User: My target is a CRISPR-associated endoribonuclease from Bacteroidota, possibly just one domain: MRFKLILIIDRNTKGDRIPLNYQYAASSLIYRILSNSGSEFSSWLHENGFQDDQRRFKLFTFSRLFMPRYSIEGPYLKILSNTVEWYISFLPDRSTQEFVQGLFREQSFELGDRRANIRFRVQSVEMLPSPVFTETMVFETLSPACIVRQEDDGSEKYISPDHPDATDIVRLNLLNKYRAFYGHDFPEERFPFYLRALTKPRSSLIAIKEGTPQESKIRGFMCRFELTAPLELVKIMYETGLGSKNSQGFGMSEDATNR
My starting binder is a nanobody: QVQLVESGGGVVQAGGSLRLSCAASGSTFSIYVMAWYRQAPGNVRRLVAAINVFFGITNYEDSVRGRFTISRDNAENTVSLQMNSLKPEDTAIYYCNVLLVDDDFDRSYDSWGQGTQVTVSS

The predicted pose of the binder on its target:
């Protein structure tokens, strides 16, 4: 279930700039908002069949921030518009509209760091209708897709969506999300599955856990792509994102089949 | 690497009860399924019971349904098999199995315990 947030900038409380690399801060913000709801978050998870007491919920993703007017000032994004659009998508769909709208309605929060941050107020939370899912669809990324290949030496390599290995990695990732969500293996052993980049993928480098001992730089890719898969795997990709690290703001994609 | 510690095997008379336990530790991966398999001499390893850790959905081999109960403790990542009304044909090595998936869903694997002997005398 996908939501469009309209955010208003409170220029009287904080500034008009955030770090250009704001994605990890946005992920941390979402988890803080979820965690602060307490029993409402636990009840929503349980209603959707989750019994994990550790709250390891990761079956969601989010977009970049979209605004009509901005400027880049060194390492900072200066927002010149009064409103910002932000998209968030969750795989669970039971009571999700009530939960998400209740969670973000009239919410006020800060995004950024100690030197540059913006106070946002949520103006609206709109549930978006799902596309008509088909077994072959065209998508466009709304946040960078992260596709991770595990190397024999234990290191990770971030590969492009047009890399020969990308299809099998994404297939395994979606099957693992299916197992995590439904609690059983995907019922078909063999099925058509194909990922095809339709534009030259453009890379972005995103810092994760910045300022901690576990800080890392993650490479993600923006592109238009075609996915051929069983309907439930297409839906899982749509709601959770393409590839890895989705709850950190990677791989959110929109339907682009008729564009 | 995940470590599986099995306990509770032994010798029991027909009609008796045993409780097997398996504790999983040392993995950064999430456990999705916990299961017990058994292997009698000269036979293949077969599923006895499985539990999905998210939904609590259980699956049992037909020959043990109603006699065996699989359960887990989420706080300790422990699965138990309560075996009641034991029969000589239940004599086997019992193996703990877990299915693990990483937090980013990129990797999955099964892990196996060393096995524990259950012997049911007539």
């Amino acid at each position: 279930m996908r939501f469009k947030l309209i955010l208003i900038i409170d220029r009287n409380t904080k500034g008009d700039r955030i770090p250009l690399n704001y994605q990890y801060a946005a992920s941390s913000l979402i988890y803080r908002i979820l965690s602060n709801s307490g029993s409402e978050f636990s009840s929503w998870l349980h209603e959707n069949g989750f019994q994990d007491d550790q709250r390891r919920f990761k079956l969601f993703t989010f977009s970049r921030l979209f605004m009509p007017r901005y400027s880049i000032e060194g390492p900072y994004l200066k927002i010149l518009s009064n409103t910002v659009e932000w998209y968030i998508s969750f795989l669970p769909d039971r009571s999700t509209q009530e939960f998400v709208q209740g969670l973000f309605r009239e919410q006020s929060f800060e995004l950024g760091d100690r030197r540059a941050n913006i106070r946002f107020r949520v103006q609206s939370v709109e549930m978006l209708p799902s596309p008509v899912f088909t077994e072959t669809m065209v998508f466009e990324t709304l946040s960078p897709a992260c596709i991770v290949r595990q190397e024999d030496d234990g290191s990770e390599k971030y590969i492009s969506p047009d890399h020969p290995d990308a299809t099998d990695i994404v297939r395994l990732n979606l099957l693992n999300k299916y197992r995590a969500f439904y609690g059983h293996d995907f019922p078909e052993e063999r099925f058509p599955f194909y990922l095809r980049a339709l534009t030259k993928p453009r890379s972005s480098l995103i810092a994760i856990k910045e300022g901690t001992p576990q800080e890392s730089k993650i490479r993600g890719f923006m592109c238009r792509f075609e996915l051929t898969a069983p309907l439930e795997l297409v839906k899982i990709m749509y709601e959770t994102g393409l590839g890895s690290k989705n709850s950190q703001g990677f791989g959110m994609s929109e339907d682009a089949t008729n564009r | 690497q995940v470590q599986l510690v099995e306990s509770g095997g032994g010798v029991v008379q027909a009609g008796g009860s045993l409780r097997l336990s398996c504790a999983a530790s040392g993995s950064t991966f999430s456990i999705y399924v916990m299961a017990w398999y058994r292997q009698a001499p000269g036979n293949v390893r077969r599923l006895v019971a499985a539990i999905n850790v998210f939904f609590g959905i259980t699956n049992y081999e037909d020959s043990v349904r109603g006699r065996f109960t699989i359960s887990r403790d989420n706080a300790e990542n422990t699965v138990s098999l309560q075996m009641n009304s034991l029969k000589p044909e239940d004599t086997a090595i019992y193996y703990c199995n877990v299915l693990l998936v990483d937090d980013d869903f990129d990797r999955s694997y099964d892990s196996w315990g060393q096995g524990t002997q259950v012997t049911v005398s007539s």
How does it sit?

Model: Numbering runs sequentially along each chain, not by an antibody scheme. CDR3 supplies most contacts: Phe105 lies against the target's Lys58, Leu59 and the helix carrying Asn176, Lys177 and Ala180, while Asp104 pairs with target Lys245. CDR2 reaches target Phe50 and Phe181 to Gly183, and CDR1 touches Ala180. Every structure and binding effect here comes from computation, not experiment.

User: Binder Tyr32 rests on target Ala180, Asp104 salt-bridges Lys245, and Ser108 hydrogen-bonds to Asn176. Is the Tyr32Val, Asp104Gln, Ser108His mutant predicted to bind better?

Model: No, predicted worse, and its placement is too uncertain to read contacts. Losing the charge pair may hurt, but no change is isolated.

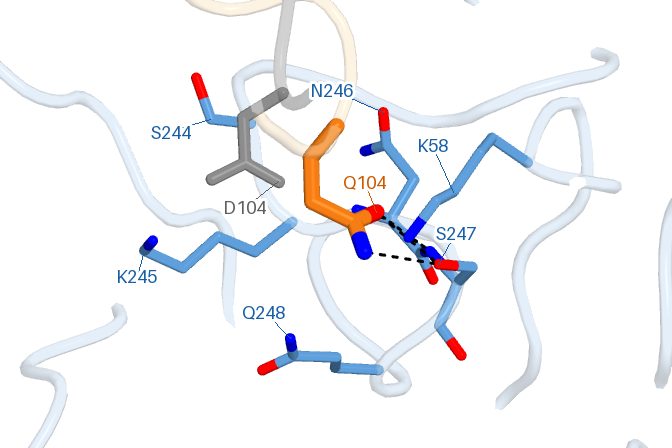
Asp104Gln near target Lys58, Ser244 and Lys245, with the old side chain gray, the new one orange and target residues blue. Throughout, dashed lines are the polar contacts of just the one model drawn; the text follows the consensus of the predictions, so the two can differ.

User: Arg107 lies against target Gln150. Which direction does predicted binding move with Arg107Lys?

Model: Nowhere; it stays about flat. Lysine only grazes target Gln150, Glu156 and Asn176, suggesting arginine's contact contributes little.

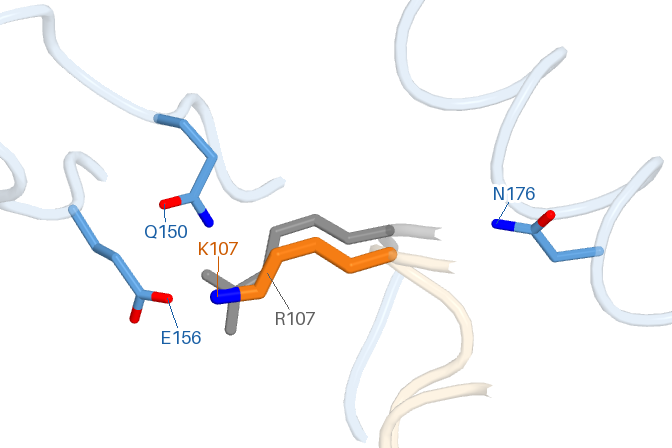
Arg107Lys with target Gln150, Glu156 and Asn176.

User: Phe54 touches target Phe50, and Phe55 covers Phe181 to Gly183. Would Phe54Ile with Phe55Tyr tighten or loosen the modelled grip?

Model: Tighten it greatly, making this the template that further changes build on. The binder shifts: Ile54 meets target Arg56 and Phe57, and Ile31's backbone bonds to Arg56. Tyr55 nestles against target Phe57, Leu59 and Phe181 and hydrogen-bonds to Leu59's backbone. A ring with a polar tip plausibly suits this greasy site with exposed backbone, though the changes share the credit.

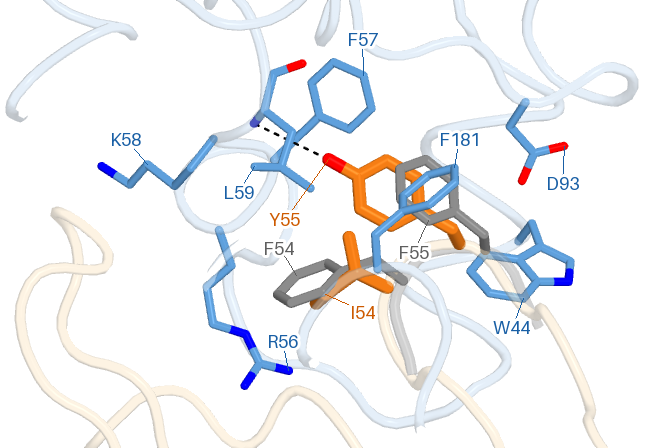
Phe54Ile and Phe55Tyr by target Arg56, Phe57, Leu59 and Phe181, with the old binder overlaid on the new pose.

User: Ser30 brushes target Arg56, and Val33 sits on Ala180 and Gly183. Weaker or stronger in prediction: the binder with Ser30Tyr and Val33Thr?

Model: Far weaker. Tyr30 bonds to the target backbone at Arg56 and Phe57, and Thr33 at Gly183, but the binder moves and Ile31 and Ile54 lose Arg56. The new bonds apparently cannot repay that displacement.

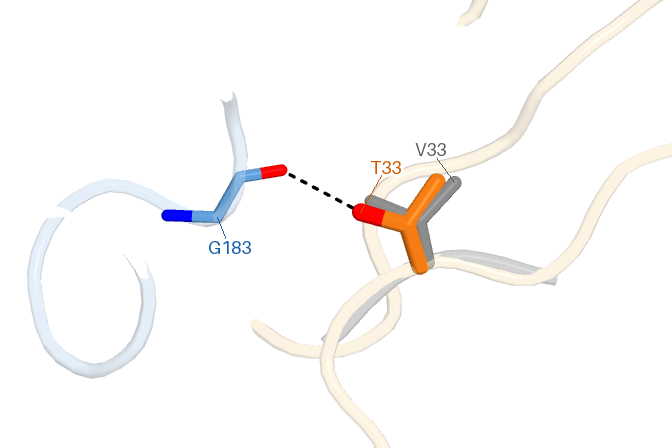
Val33Thr by target Gly183, with the old binder overlaid on the new pose.

User: Asp106 hydrogen-bonds to target Asn173 and Ser244. Is Asp106Asn predicted to be the better binder?

Model: No, predicted comparable. Asparagine keeps those bonds and adds one to target Val148's backbone, so the charge seems dispensable.

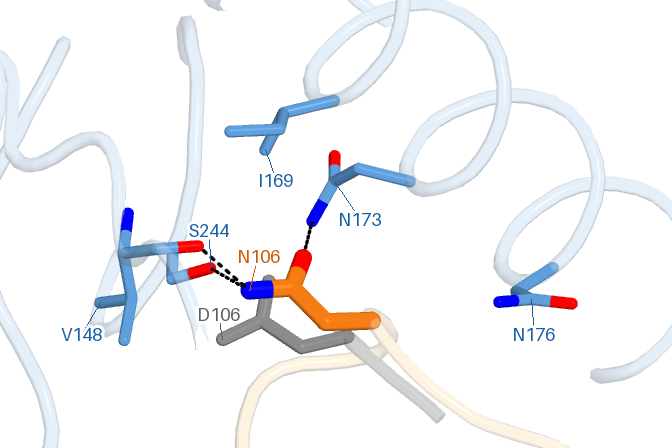
Asp106Asn with target Val148, Asn173 and Ser244.

User: Tyr55 contacts target Phe57, Leu59 and Phe181. Which way does predicted binding move with Tyr55Thr?

Model: Sharply downward. The binder shifts, and threonine meets target Gly49 instead. It keeps a hydroxyl, but probably lacks the reach and surface to fill tyrosine's site.

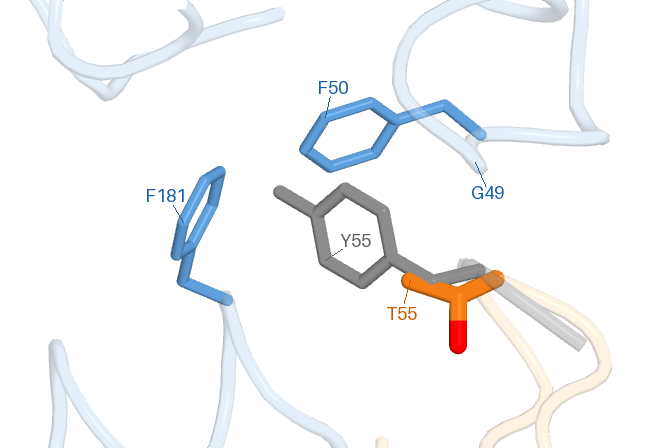
Tyr55Thr near target Gly49, Phe50 and Phe181, with the old binder overlaid on the new pose.

User: Tyr32 leans on target Ala180. Would Tyr32Ile tighten or loosen the modelled grip?

Model: Loosen it. Isoleucine still touches Ala180, so the contacts don't explain the loss.

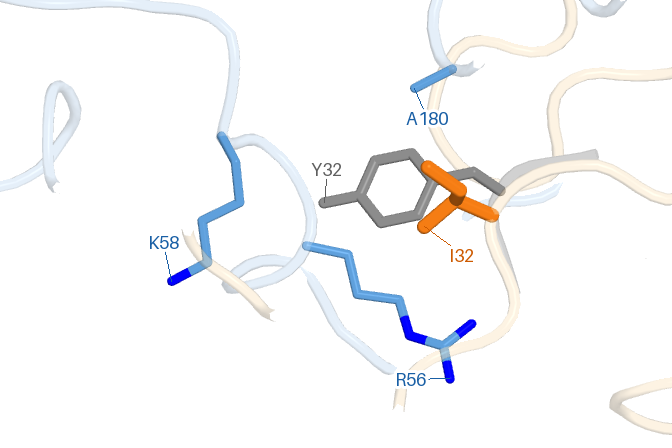
Tyr32Ile with target Arg56, Lys58 and Ala180.

User: Tyr55 bonds to target Leu59's backbone, and binder Ile57 touches target Phe181. Weaker or stronger in prediction: Tyr55Arg with Ile57Leu?

Model: Far weaker. In a shifted pose, Arg55 bonds to the target backbone at Asn48 and Phe181 but approaches the like-charged Arg94, while Leu57 only skims Tyr182. Vacating tyrosine's site probably contributes.

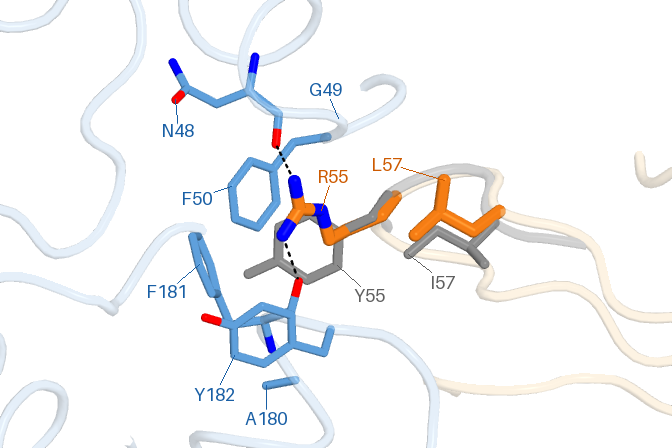
Tyr55Arg and Ile57Leu near target Asn48, Phe181 and Tyr182, with the old binder overlaid on the new pose.

User: Binder Gly56 has no stable contact, Asn97 grazes target Arg179, and Asp104 pairs with Lys245. Is the Gly56Ser, Asn97Lys, Asp104Phe mutant predicted to bind better?

Model: No, predicted far worse. Ser56 bonds to target Gly49 and Gln51, Lys97 brushes Asp185, and Phe104 lies on Lys245 and Gln248. The pose moves and the salt bridge disappears; either could matter.

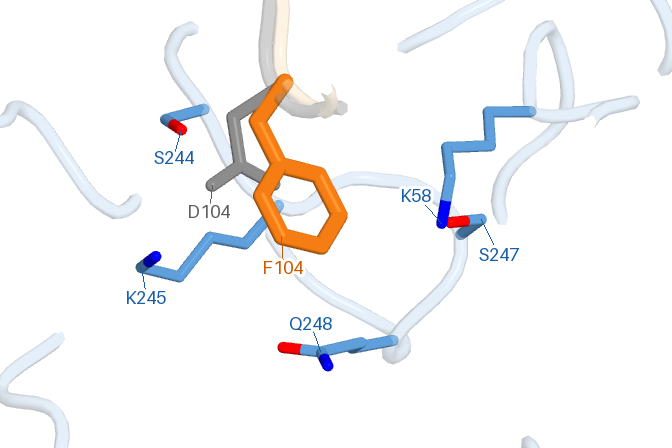
Asp104Phe with target Lys245 and Gln248.

User: Tyr55 sits by target Phe57, Leu59 and Phe181, binder Asn59 skims Tyr182 and His184, and Leu99 contacts Arg179. Where does predicted binding go with Tyr55Met, Asn59Val and Leu99Glu?

Model: Far downward. The binder shifts, Met55 merely grazes target Tyr182, and neither Val59 nor Glu99 holds a contact. Losing tyrosine could account for much of this, though it isn't isolated here.

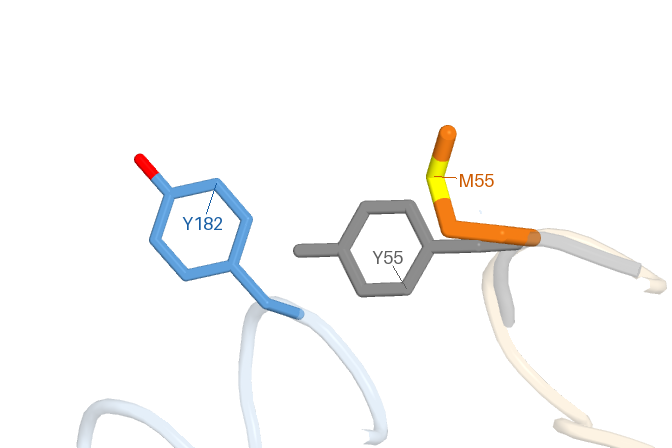
Tyr55Met by target Tyr182, with the old binder overlaid on the new pose.

User: Ile31's backbone bonds to target Arg56. Would Ile31Asp tighten or loosen the modelled grip?

Model: Loosen it greatly. Aspartate forms no salt bridge, and the backbone bond goes too. Isoleucine may help hold the loop in position.

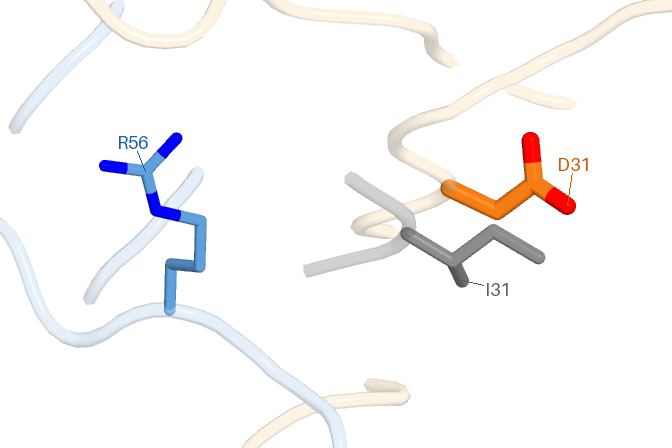
Ile31Asp with target Arg56.

User: Val53 lightly touches target Phe50 and Arg56. Weaker or stronger in prediction: Val53Trp?

Model: Far weaker. Tryptophan finds no lasting contact, and the binder moves, losing bonds to target Arg56 and Ala180. The large ring probably doesn't fit the template's pose.

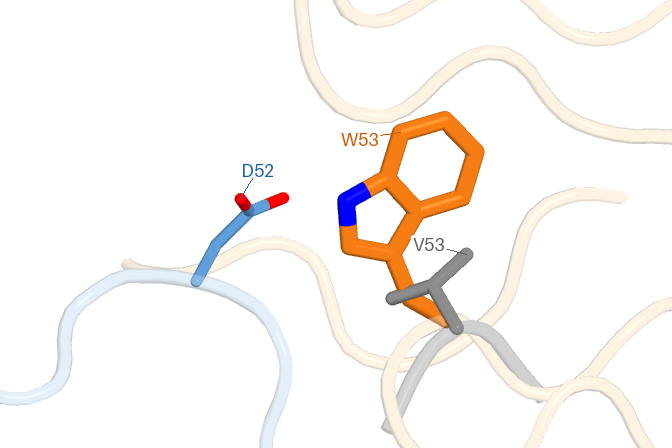
Val53Trp near target Asp52, with the old binder overlaid on the new pose.

User: Val101 just reaches target Asn176 and Ala180. Is Val101Ala predicted to be the better binder?

Model: No, predicted comparable. Alanine loses touch, and Tyr55's bond moves to the backbone of neighbouring target Lys58. Valine seems to contribute little.

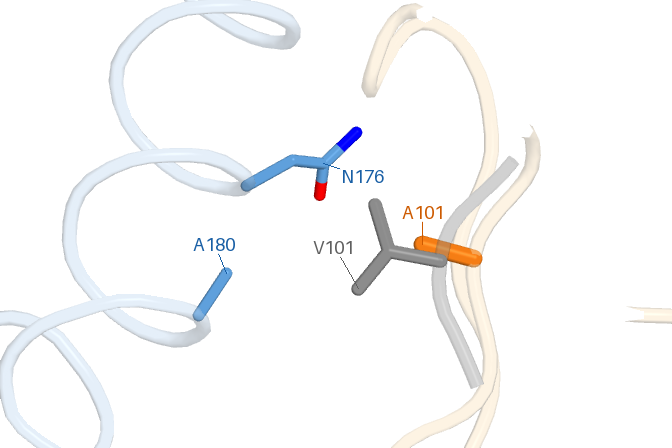
Val101Ala with target Asn176 and Ala180.

User: Ile54 presses against target Arg56 and Phe57. Which direction does predicted binding move with Ile54Trp?

Model: Steeply downward. Tryptophan lies on target Phe50 instead, while Ile31 and Tyr55 lose their bonds to Arg56 and Leu59. Its bulk likely unseats those neighbours.

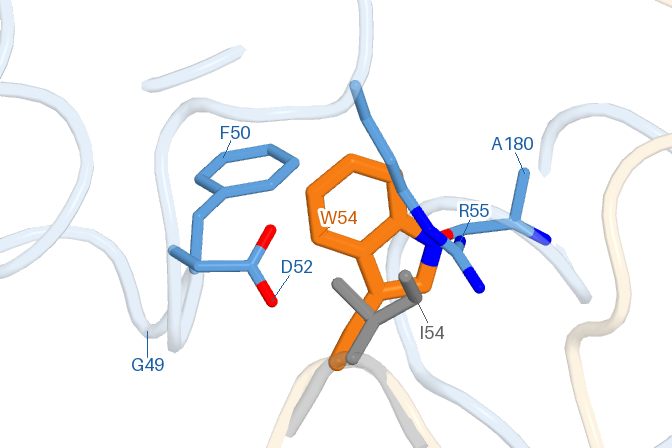
Ile54Trp near target Gly49, Phe50 and Arg55.

User: Tyr32 touches target Ala180, Val53 skims Phe50 and Arg56, and binder Ile57 meets Phe181. Would Tyr32Trp, Val53Glu and Ile57Val tighten or loosen the modelled grip?

Model: Loosen it. Glu53 gains a salt bridge to target Arg56, but Trp32 only brushes that residue and Val57 moves to Gly49. Lost packing on the target helix may outweigh the charge pair.

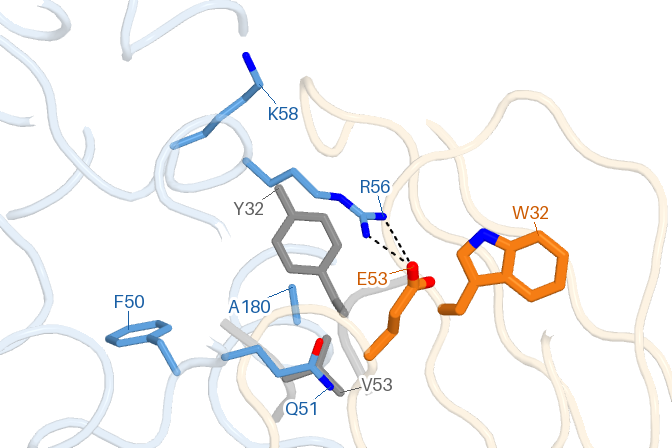
Val53Glu and Tyr32Trp with target Gln51, Arg56 and Ala180.

User: Asn52 bonds to the target backbone at Ala180 and Phe181. Weaker or stronger in prediction: Asn52Ser?

Model: Stronger, and it becomes the template. Serine keeps those bonds, and Asp103 gains a salt bridge to target Lys58, although Val33 leaves Ala180. A smaller donor may fit the helix end more comfortably.

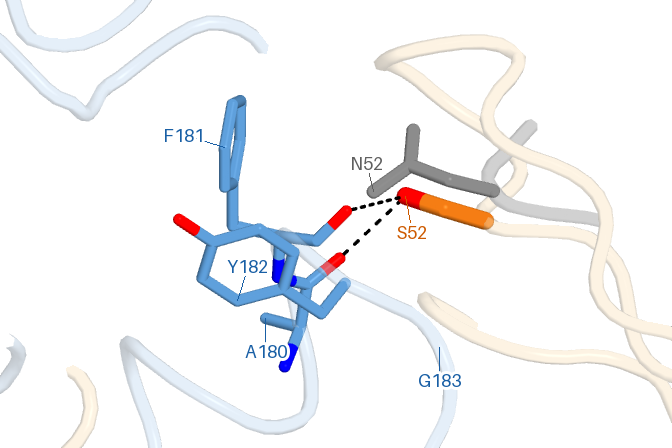
Asn52Ser with target Ala180 to Gly183.

User: Ser30 grazes target Arg56, Leu99 contacts Arg179, and Asp106 bonds to Asn173 and Ser244. Is the Ser30Gly, Leu99Trp, Asp106Ser mutant predicted to bind better?

Model: Yes, predicted better, so all three carry forward. Trp99 spreads across target Asn176, Arg179 and Ala180, and Phe29's backbone gains a bond to Arg56. Gly30 makes no stable contact, and Ser106 only light ones. The broad ring may pay for the lost bonds, but its share is unknown.

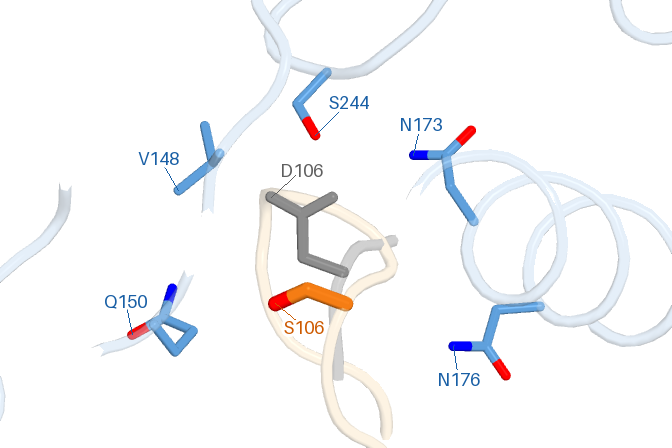
Asp106Ser with target Gln150, Asn173, Asn176 and Ser244.

User: Which design comes out best?

Model: That last mutant, with Ser30Gly, Asn52Ser, Phe54Ile, Phe55Tyr, Leu99Trp and Asp106Ser. Its interface is confidently modelled, and it is predicted to bind far better than the start.

Its sequence is: QVQLVESGGGVVQAGGSLRLSCAASGSTFGIYVMAWYRQAPGNVRRLVAAISVIYGITNYEDSVRGRFTISRDNAENTVSLQMNSLKPEDTAIYYCNVWLVDDDFSRSYDSWGQGTQVTVSS

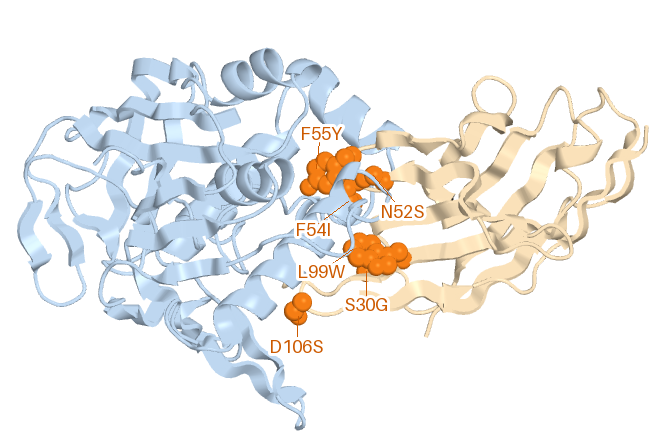
The final complex, with the target pale blue, the binder pale orange and side chains that differ from the start as orange spheres.

User: What does this target want from a binder?

Model: The predictions favor tyrosine at binder position 55, against target Phe57, Leu59 and Phe181, with a compact hydrophobe at 54 and a small hydrogen-bond donor at 52. They favor keeping Ile31, whose backbone holds target Arg56, and Tyr32 beside it.

In CDR3, the best design lays Trp99 and Phe105 on the target helix, and pairs Asp103, Asp104 and Asp110 with target Lys58, Lys245 and Arg179, though none was changed alone. Positions 101, 106 and 107 tolerate modest substitutions.

The predictions disfavor replacing Tyr55, tryptophan at 53 or 54, and aspartate at 31. They also warn against trading established packing for new polar contacts.